The target is small ribosomal subunit protein uS9c from Bryopsidineae.

Target sequence: MLSKIGRRKTAIANVLIYEGNGEIVINDLDLETYMQYNPFCIHLINKPFSILGLEGKYRTIIKVSGGGLVGQAEASLLAVARVLEKLNPSYRLILKNKGYLTQNAREKERRKYGLKKARKAPQFSKR

Starting minibinder sequence: PPEGEEEVVEFKGGKAYVVRRKDGIVVTLVPDKPPEGALQVQAYIIDTEEELEEILRRFKEEVEQ

Predicted complex (target, then binder):
Amino acid sequence: MLSKIGRRKTAIANVLIYEGNGEIVINDLDLETYMQYNPFCIHLINKPFSILGLEGKYRTIIKVSGGGLVGQAEASLLAVARVLEKLNPSYRLILKNKGYLTQNAREKERRKYGLKKARKAPQFSKR
Amino acid sequence: PPEGEEEVVEFKGGKAYVVRRKDGIVVTLVPDKPPEGALQVQAYIIDTEEELEEILRRFKEEVEQ
Repeated sequence: MLSKIGRRKTAIANVLIYEGNGEIVINDLDLETYMQYNPFCIHLINKPFSILGLEGKYRTIIKVSGGGLVGQAEASLLAVARVLEKLNPSYRLILKNKGYLTQNAREKERRKYGLKKARKAPQFSKR
Repeated sequence: PPEGEEEVVEFKGGKAYVVRRKDGIVVTLVPDKPPEGALQVQAYIIDTEEELEEILRRFKEEVEQ
């Protein structure tokens, strides 16, 4: 664990998947309980299964740490998507198009911006 | 590669997928030989290249013996 790294919240998810009945367990709790019944977080983790028609097919065990609840849900989504791609490579196109593997939610076609400091986008923010 | 594009780092025994986004770095670690009856993937959302290098170093050691 990178416990000395400080300022940004690091989220980590470890996903194991088995043949099963659709149960999702996070840190030894059912999905809804762990995510405090937050519908956004619950939906994020269910999405890869629902878009591929895989509800009820697998048993998924997730261990998460770091970050906040939303960050953990996002990390879990990314790990689930990659596991599903590994199970069946034909899922890759669908998962990629939804941004679950590689797509940056920020506009990829953003015109060049000259950012001297690497971290933040400058205020080129005119539409 | 453009931001948001996937970089694949291959090791003996596994692959790591790295995506650099405006809000951080996403690292997904996929070993070749998961536990029997299970597939295991780790995903990290991190901030720095130093964190990335350490994650990849540890993964390499884990999957290559």

Every structure and binding outcome here is a computed prediction, not a measurement.

## Mutant 1: K22->Y and Y44->F

Changing the starting binder by K22->Y and Y44->F leaves predicted binding about unchanged. On binder strand 4, either aromatic ring at position 44 rests against target I12, so the hydroxyl appears dispensable. Loop residue K22 has no steady partner, and Y22 only grazes target E107 and R110. Target R8 gains a salt bridge to binder D23 but also comes close to the positive binder R21, effects that may offset each other. The starting design remains the baseline.

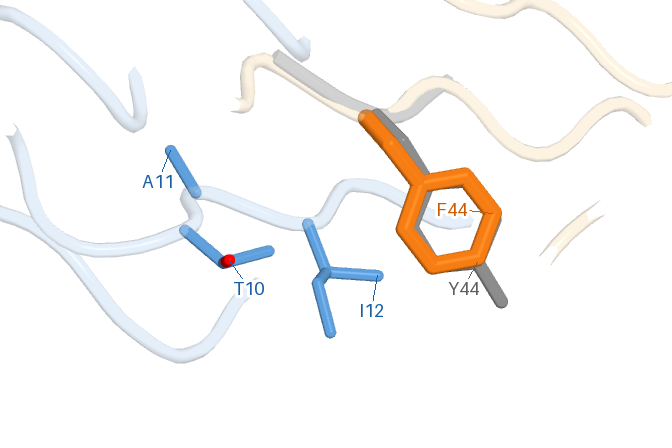
Y44->F near target T10, A11 and I12, with the old side chain gray, the new one orange and target residues blue. The close-ups each come from a single predicted structure, whose polar contacts are dashed; a bond that most other predictions lack is treated as absent in the text.

## Mutant 2: D47->L and E51->L

Together, D47->L and E51->L are expected to hurt greatly. In the baseline, E51 on binder helix 1 hydrogen-bonds to target T10, while loop residue D47 brushes target R8. Leucine offers neither charge nor side-chain hydrogen bonding, which may explain why the mutant cannot be placed confidently on the target. The effects cannot be separated, and neither change is kept.

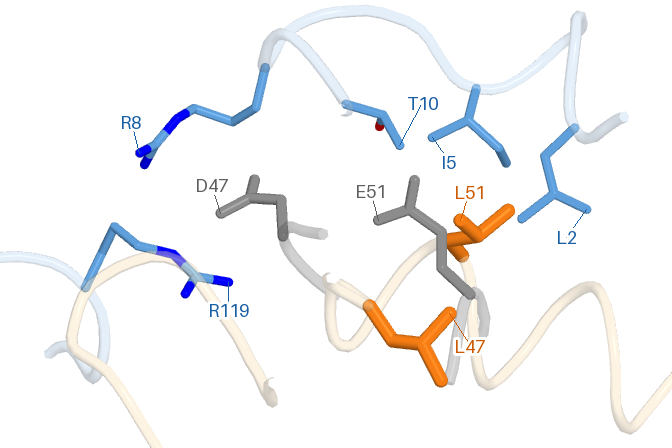
E51->L and D47->L laid onto the baseline pose, with target R8, T10 and R119.

## Mutant 3: D23->N

D23->N is predicted to be tolerated, with no real gain. Neither the acid nor the amide makes a lasting target contact from this binder loop, so the charge seems to matter little here. The baseline stands.

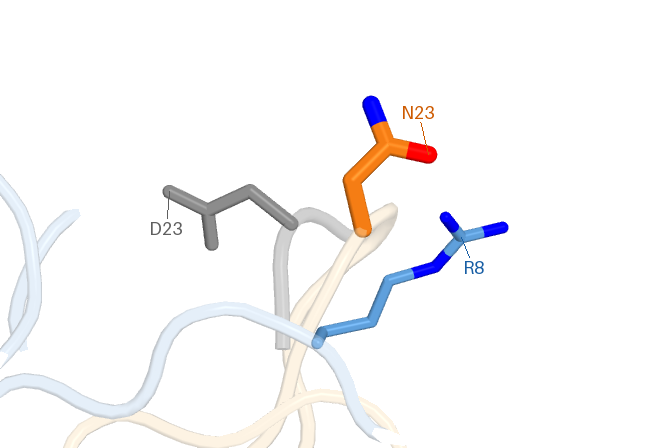
D23->N shown with target R8.

## Mutant 4: V30->T

With V30->T, predicted binding is essentially unchanged. V30 on binder strand 3 lies against target K86. Threonine, similar in size and branching, keeps that contact and also reaches target R82. However, the binder shifts, parting its R21 from target N104 and its L39 from target V83. The trade appears even, and valine stays.

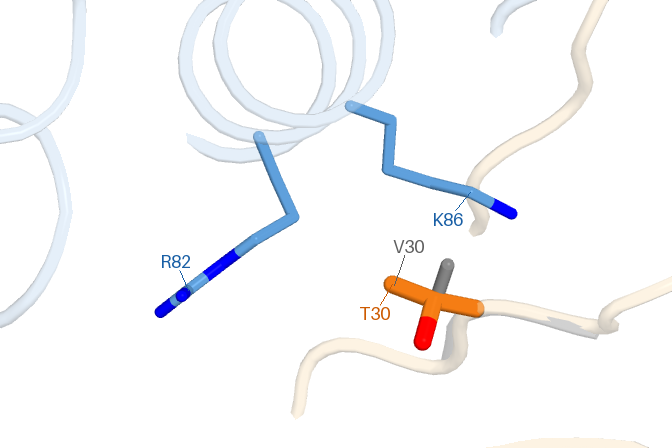
V30->T beside target R82 and K86.

## Mutant 5: T28->D

The T28->D mutant is a far better predicted binder. Threonine on binder strand 3 already lies against target R82; aspartate preserves that contact and adds a salt bridge. A short acidic side chain beside the positive guanidinium group is the likely source of the gain.

The pose also adjusts. Binder P35 meets target L16, while binder E6, R21 and L39 lose their packing with target T102, N104 and I17, respectively. This mutant becomes the baseline.

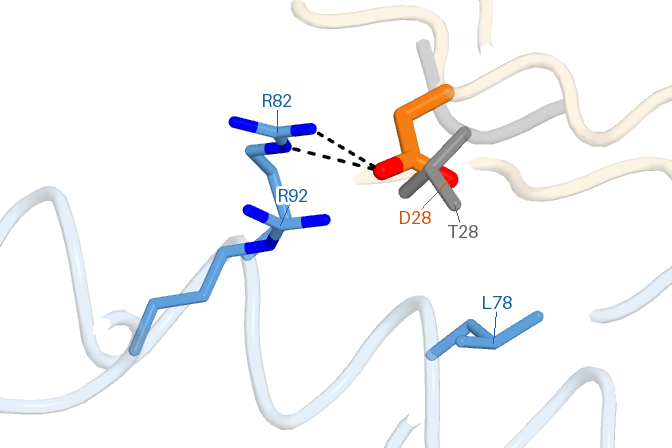
T28->D with target L78, R82 and R92.

## Mutant 6: A43->Y

A43->Y is predicted to be severely damaging. A43 on binder strand 4 pairs its backbone with target A13 and sets its methyl group against A79 in a target helix. With tyrosine, no reliable binding arrangement emerges. The ring probably cannot fit that space without forcing the paired strands apart, and alanine is retained.

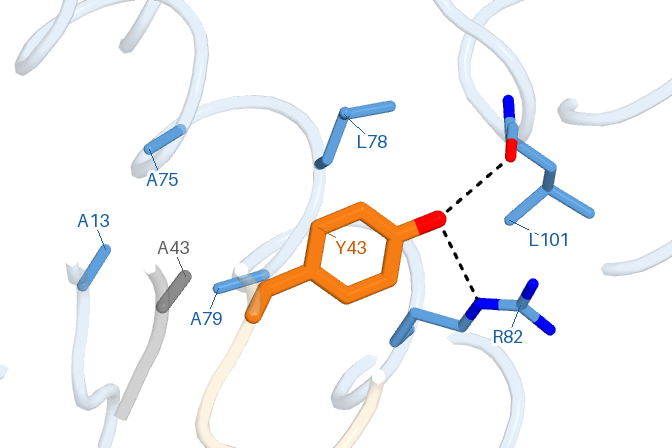
A43->Y among target A13, A75, L78 and A79.

## Mutant 7: E10->L

Predicted binding is sharply reduced by E10->L, and the change is dropped. E10 on binder strand 1 only skims target K126 and R127; leucine has no stable contact, and the binder moves. Lost attraction to those basic residues could contribute, but such faint contacts do not explain so large an effect.

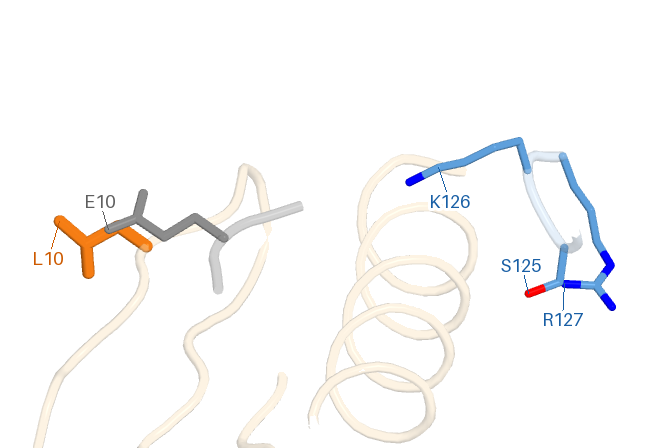
E10->L with target S125, K126 and R127.

## Mutant 8: E50->H

E50->H is expected neither to help nor to hurt. This position on binder helix 1 has no consistent target partner with either side chain. Elsewhere, binder A38 loses touch with target L16, apparently at little cost. The baseline keeps E50.

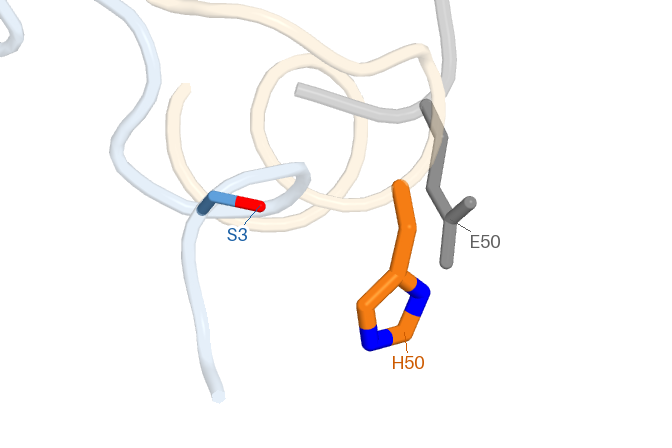
E50->H shown with target S3.

## Mutant 9: K22->D and D28->T

Combining K22->D with D28->T gives a much poorer predicted binder. Threonine still touches target R82 but cannot form the salt bridge, and D22 loses the faint contact that K22 makes with target E107. As the pose shifts, binder P35 leaves target L16 and binder Q40 settles against target N14. Mutant 5 points to the reversal at position 28 as the likely main cause, though K22->D may contribute. Both changes are discarded.

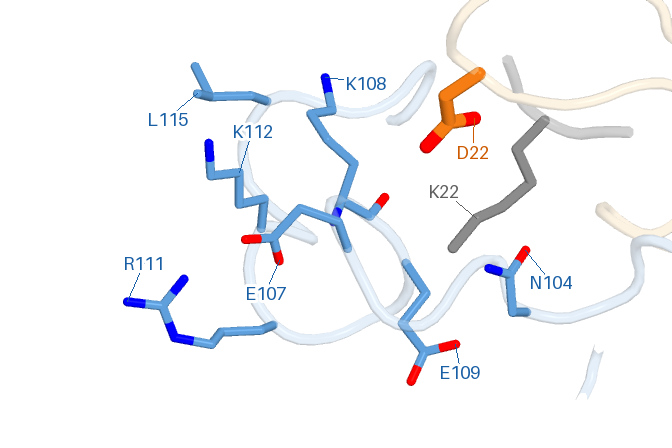
K22->D with target residues including N104, E107 and K108.

## Mutant 10: E6->Y and V26->M

The pair E6->Y and V26->M is predicted to be very damaging. In the baseline, loop residue E6 forms salt bridges with target R82 and R92, and V26 on strand 3 sits against target L78. Tyrosine removes the charge, while the longer methionine may crowd its site. Either could explain why the modelled complex becomes uncertain, and neither is carried forward.

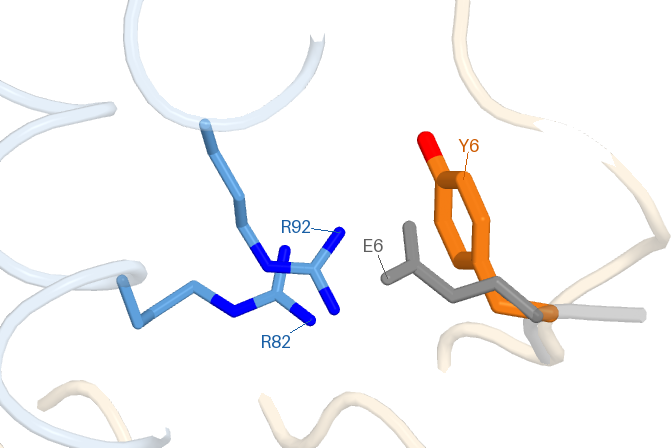
E6->Y laid onto the baseline pose, with target R82 and R92.

## Mutant 11: G37->A and L56->I

With G37->A and L56->I, predicted binding is greatly reduced. Binder G37 lies in a loop at the fringe of target I17 and Y18, and L56 on helix 1 contacts target F124. The mutant has no dependable placement. Alanine may restrict a turn that needs glycine, or the beta-branched isoleucine may sit badly in the helix, but the cause is unresolved. The baseline is retained.

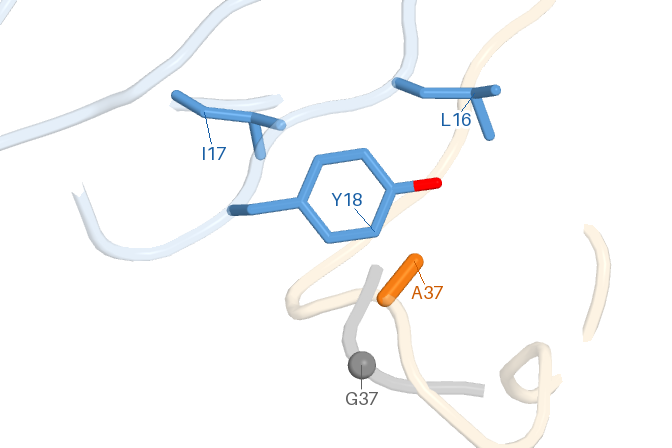
G37->A near target L16, I17 and Y18.

## Mutant 12: R21->L

R21->L is expected to hurt. Arginine on binder strand 2 forms a salt bridge with target E74, whereas leucine, in a shifted pose, only brushes target Q103 and R106. Binder A38 also loses contact with target L16. A shorter, nonpolar side chain seems poorly suited to this polar patch, and R21 stays.

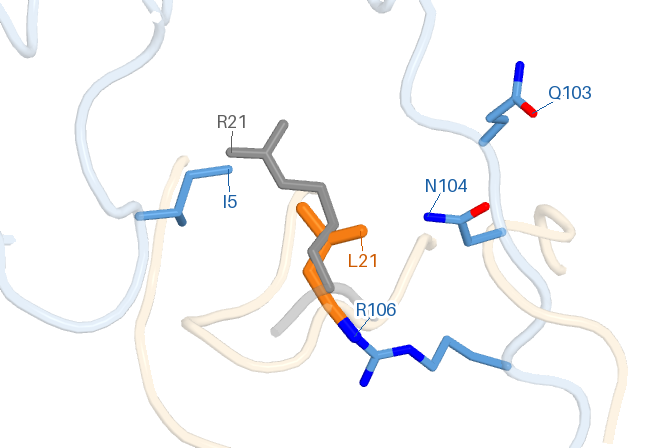
R21->L with target Q103, N104 and R106, the old binder laid onto the new pose.

## Mutant 13: R21->K and V30->L

The mutant carrying R21->K and V30->L is a poorer predicted binder. Lysine keeps the positive charge yet loses the salt bridge to target E74, making only glancing contact with target T102 and N104. The binder shifts, and its L30 touches target R82 but no longer K86. Arginine's reach may matter beyond its charge, although the larger residue at position 30 could share the blame. Neither change is adopted.

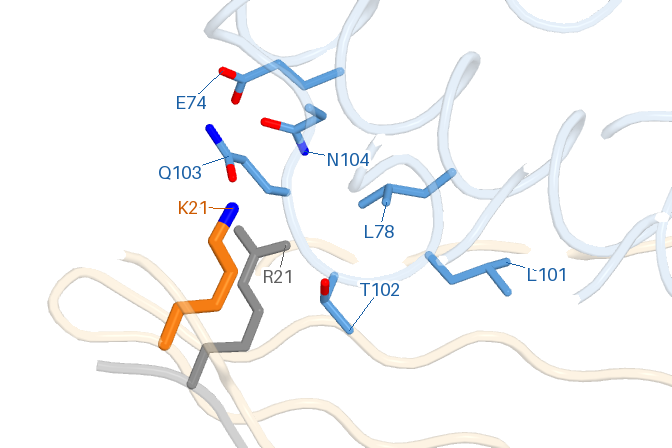
R21->K with target E74, T102 and N104.

## Mutant 14: D28->L and Q40->M

Predicted binding is reduced when D28->L accompanies Q40->M. Leucine lies against target L78 and R82 but gives up the salt bridge. Methionine on binder strand 4 retains contact with target L16 but loses the hydrogen bond to target N14. In the shifted pose, binder E6 hydrogen-bonds to target T102 and binder A43 meets target A75. These gains apparently fail to repay the lost polar interactions, and the baseline holds.

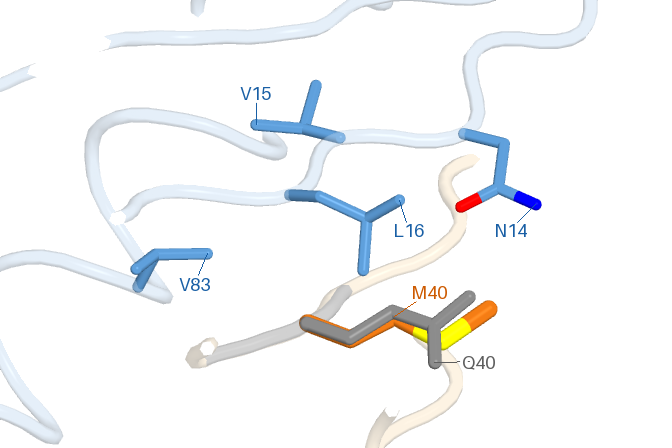
Q40->M with target N14, V15, L16 and V83, the old binder laid onto the new pose.

## Mutant 15: L39->Y and Q40->F

L39->Y and Q40->F are jointly predicted to be damaging. On binder strand 4, Y39 preserves the backbone hydrogen bond to target I17 and the contacts with target V83 and L87. F40 rests against target N14 and L16 but cannot make glutamine's hydrogen bond; binder Q42 now bonds to N14 instead. With so much preserved, the contacts give no clear explanation, though aromatic bulk may fit less well. The pair is dropped.

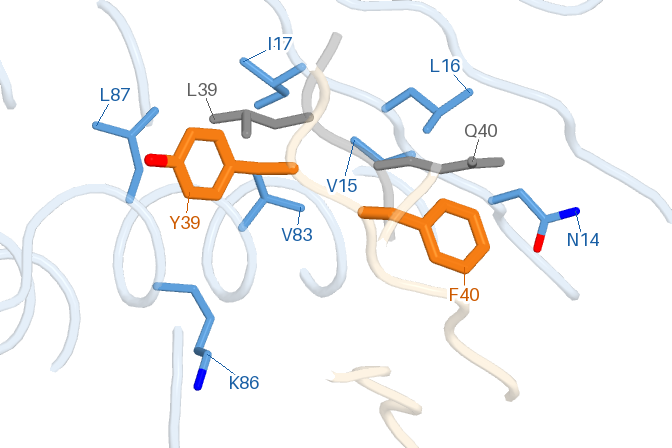
L39->Y and Q40->F with target N14, L16, I17, V83 and L87.

## Mutant 16: E6->M

E6->M is expected to hurt badly. The binder loop loses its salt bridges to target R82 and R92, and methionine ends up against target Q103 in an altered pose. Unlike mutant 10, this isolates position 6, and both results fit a need for negative charge beside these arginines. E6 is kept.

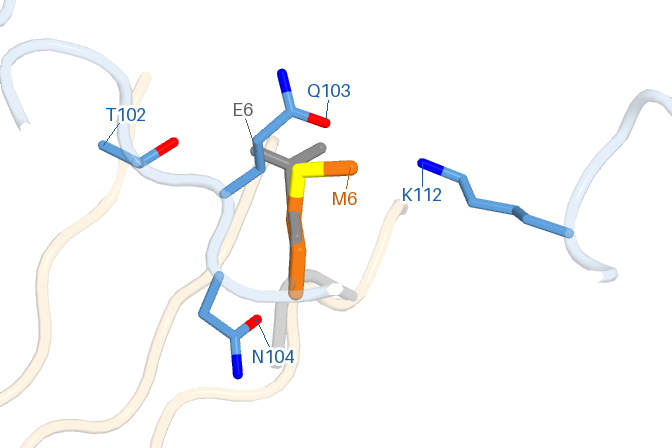
E6->M with target T102, Q103 and N104, the old binder laid onto the new pose.

## Mutant 17: G4->N and P34->D

Predicted binding is improved by G4->N together with P34->D. Neither binder loop position has a steady target contact beforehand, and N4 still has none, but D34 forms a salt bridge with target K86. As the pose adjusts, the backbone of binder P31 hydrogen-bonds to that same lysine. Binder L39 trades target V83 for I17 and K86, and binder A38 leaves target L16.

The new charge pair is a plausible explanation, although neither change is tested alone. Both enter the baseline.

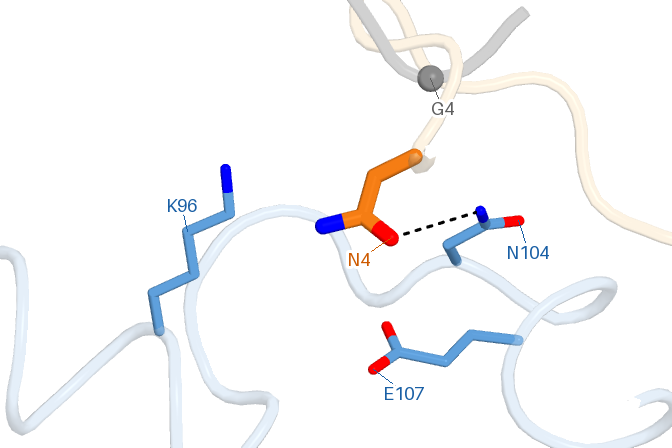
G4->N with target K96, N104 and E107.

## Mutant 18: P2->S and Q42->N

P2->S with Q42->N is predicted to be tolerated, without a clear advantage. Binder loop position 2 has no lasting target contact either way, and the shorter amide at position 42 on strand 4 still reaches target N14. A shift brings binder E7 against target Y113, to no evident benefit. The baseline stays as it is.

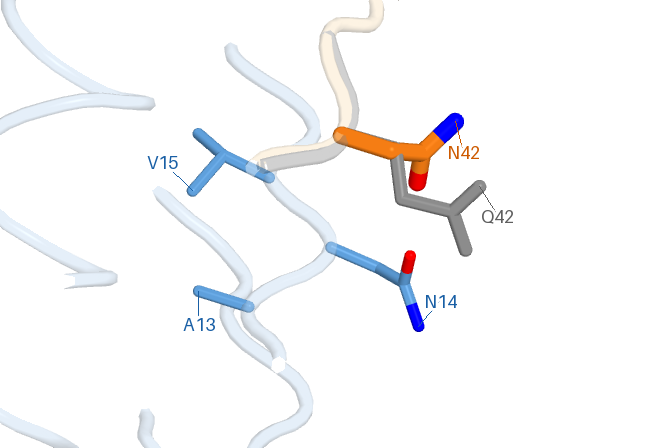
Q42->N with target A13, N14 and V15, the old binder laid onto the new pose.

## The final design

The best design is mutant 17, which carries G4->N, T28->D and P34->D. It is a far better predicted binder than the start, and its interface is modelled with confidence.

Final sequence: PPENEEEVVEFKGGKAYVVRRKDGIVVDLVPDKDPEGALQVQAYIIDTEEELEEILRRFKEEVEQ

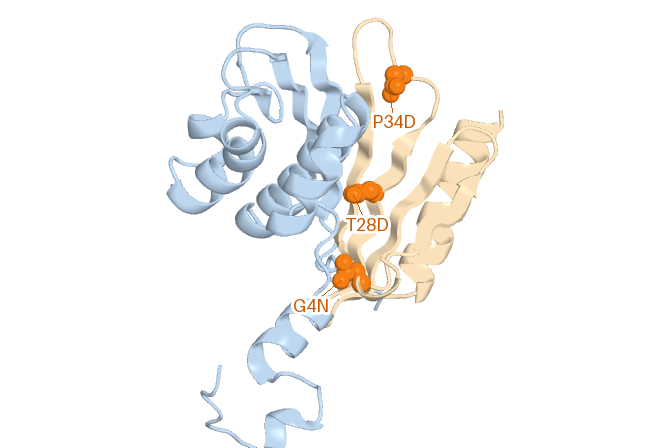
The final complex, with the target pale blue, the binder pale orange and side chains that differ from the start as orange spheres.

## What the target wants

The predictions favor a binder strand that extends the target's sheet: the backbones of binder L39, V41, A43 and I45 pair with target I17, V15, A13 and A11. Their aliphatic side chains face the target helix, and position 43 appears to need a small one. On the strand's other face, binder Q40 hydrogen-bonds to target N14, while position 42 accepts either amide and position 44 either tyrosine or phenylalanine.

They also favor acidic residues facing the target's basic ones: binder E6 at target R82 and R92, binder D28 at target R82, and probably binder D34 at target K86. Around these, binder Y17 and V30 lie against target R82, and binder V26 covers target L78. Arginine is preferred at binder position 21, although in the final model it rests against target Q103 and N104 instead of bridging to E74.

The predictions argue against neutralizing binder E6 or D28, placing a large ring at position 43, or putting leucine at position 10 or 21. Evidence from paired changes alone also discourages leucines at 47 and 51, aromatics at 39 and 40, and G37->A with L56->I.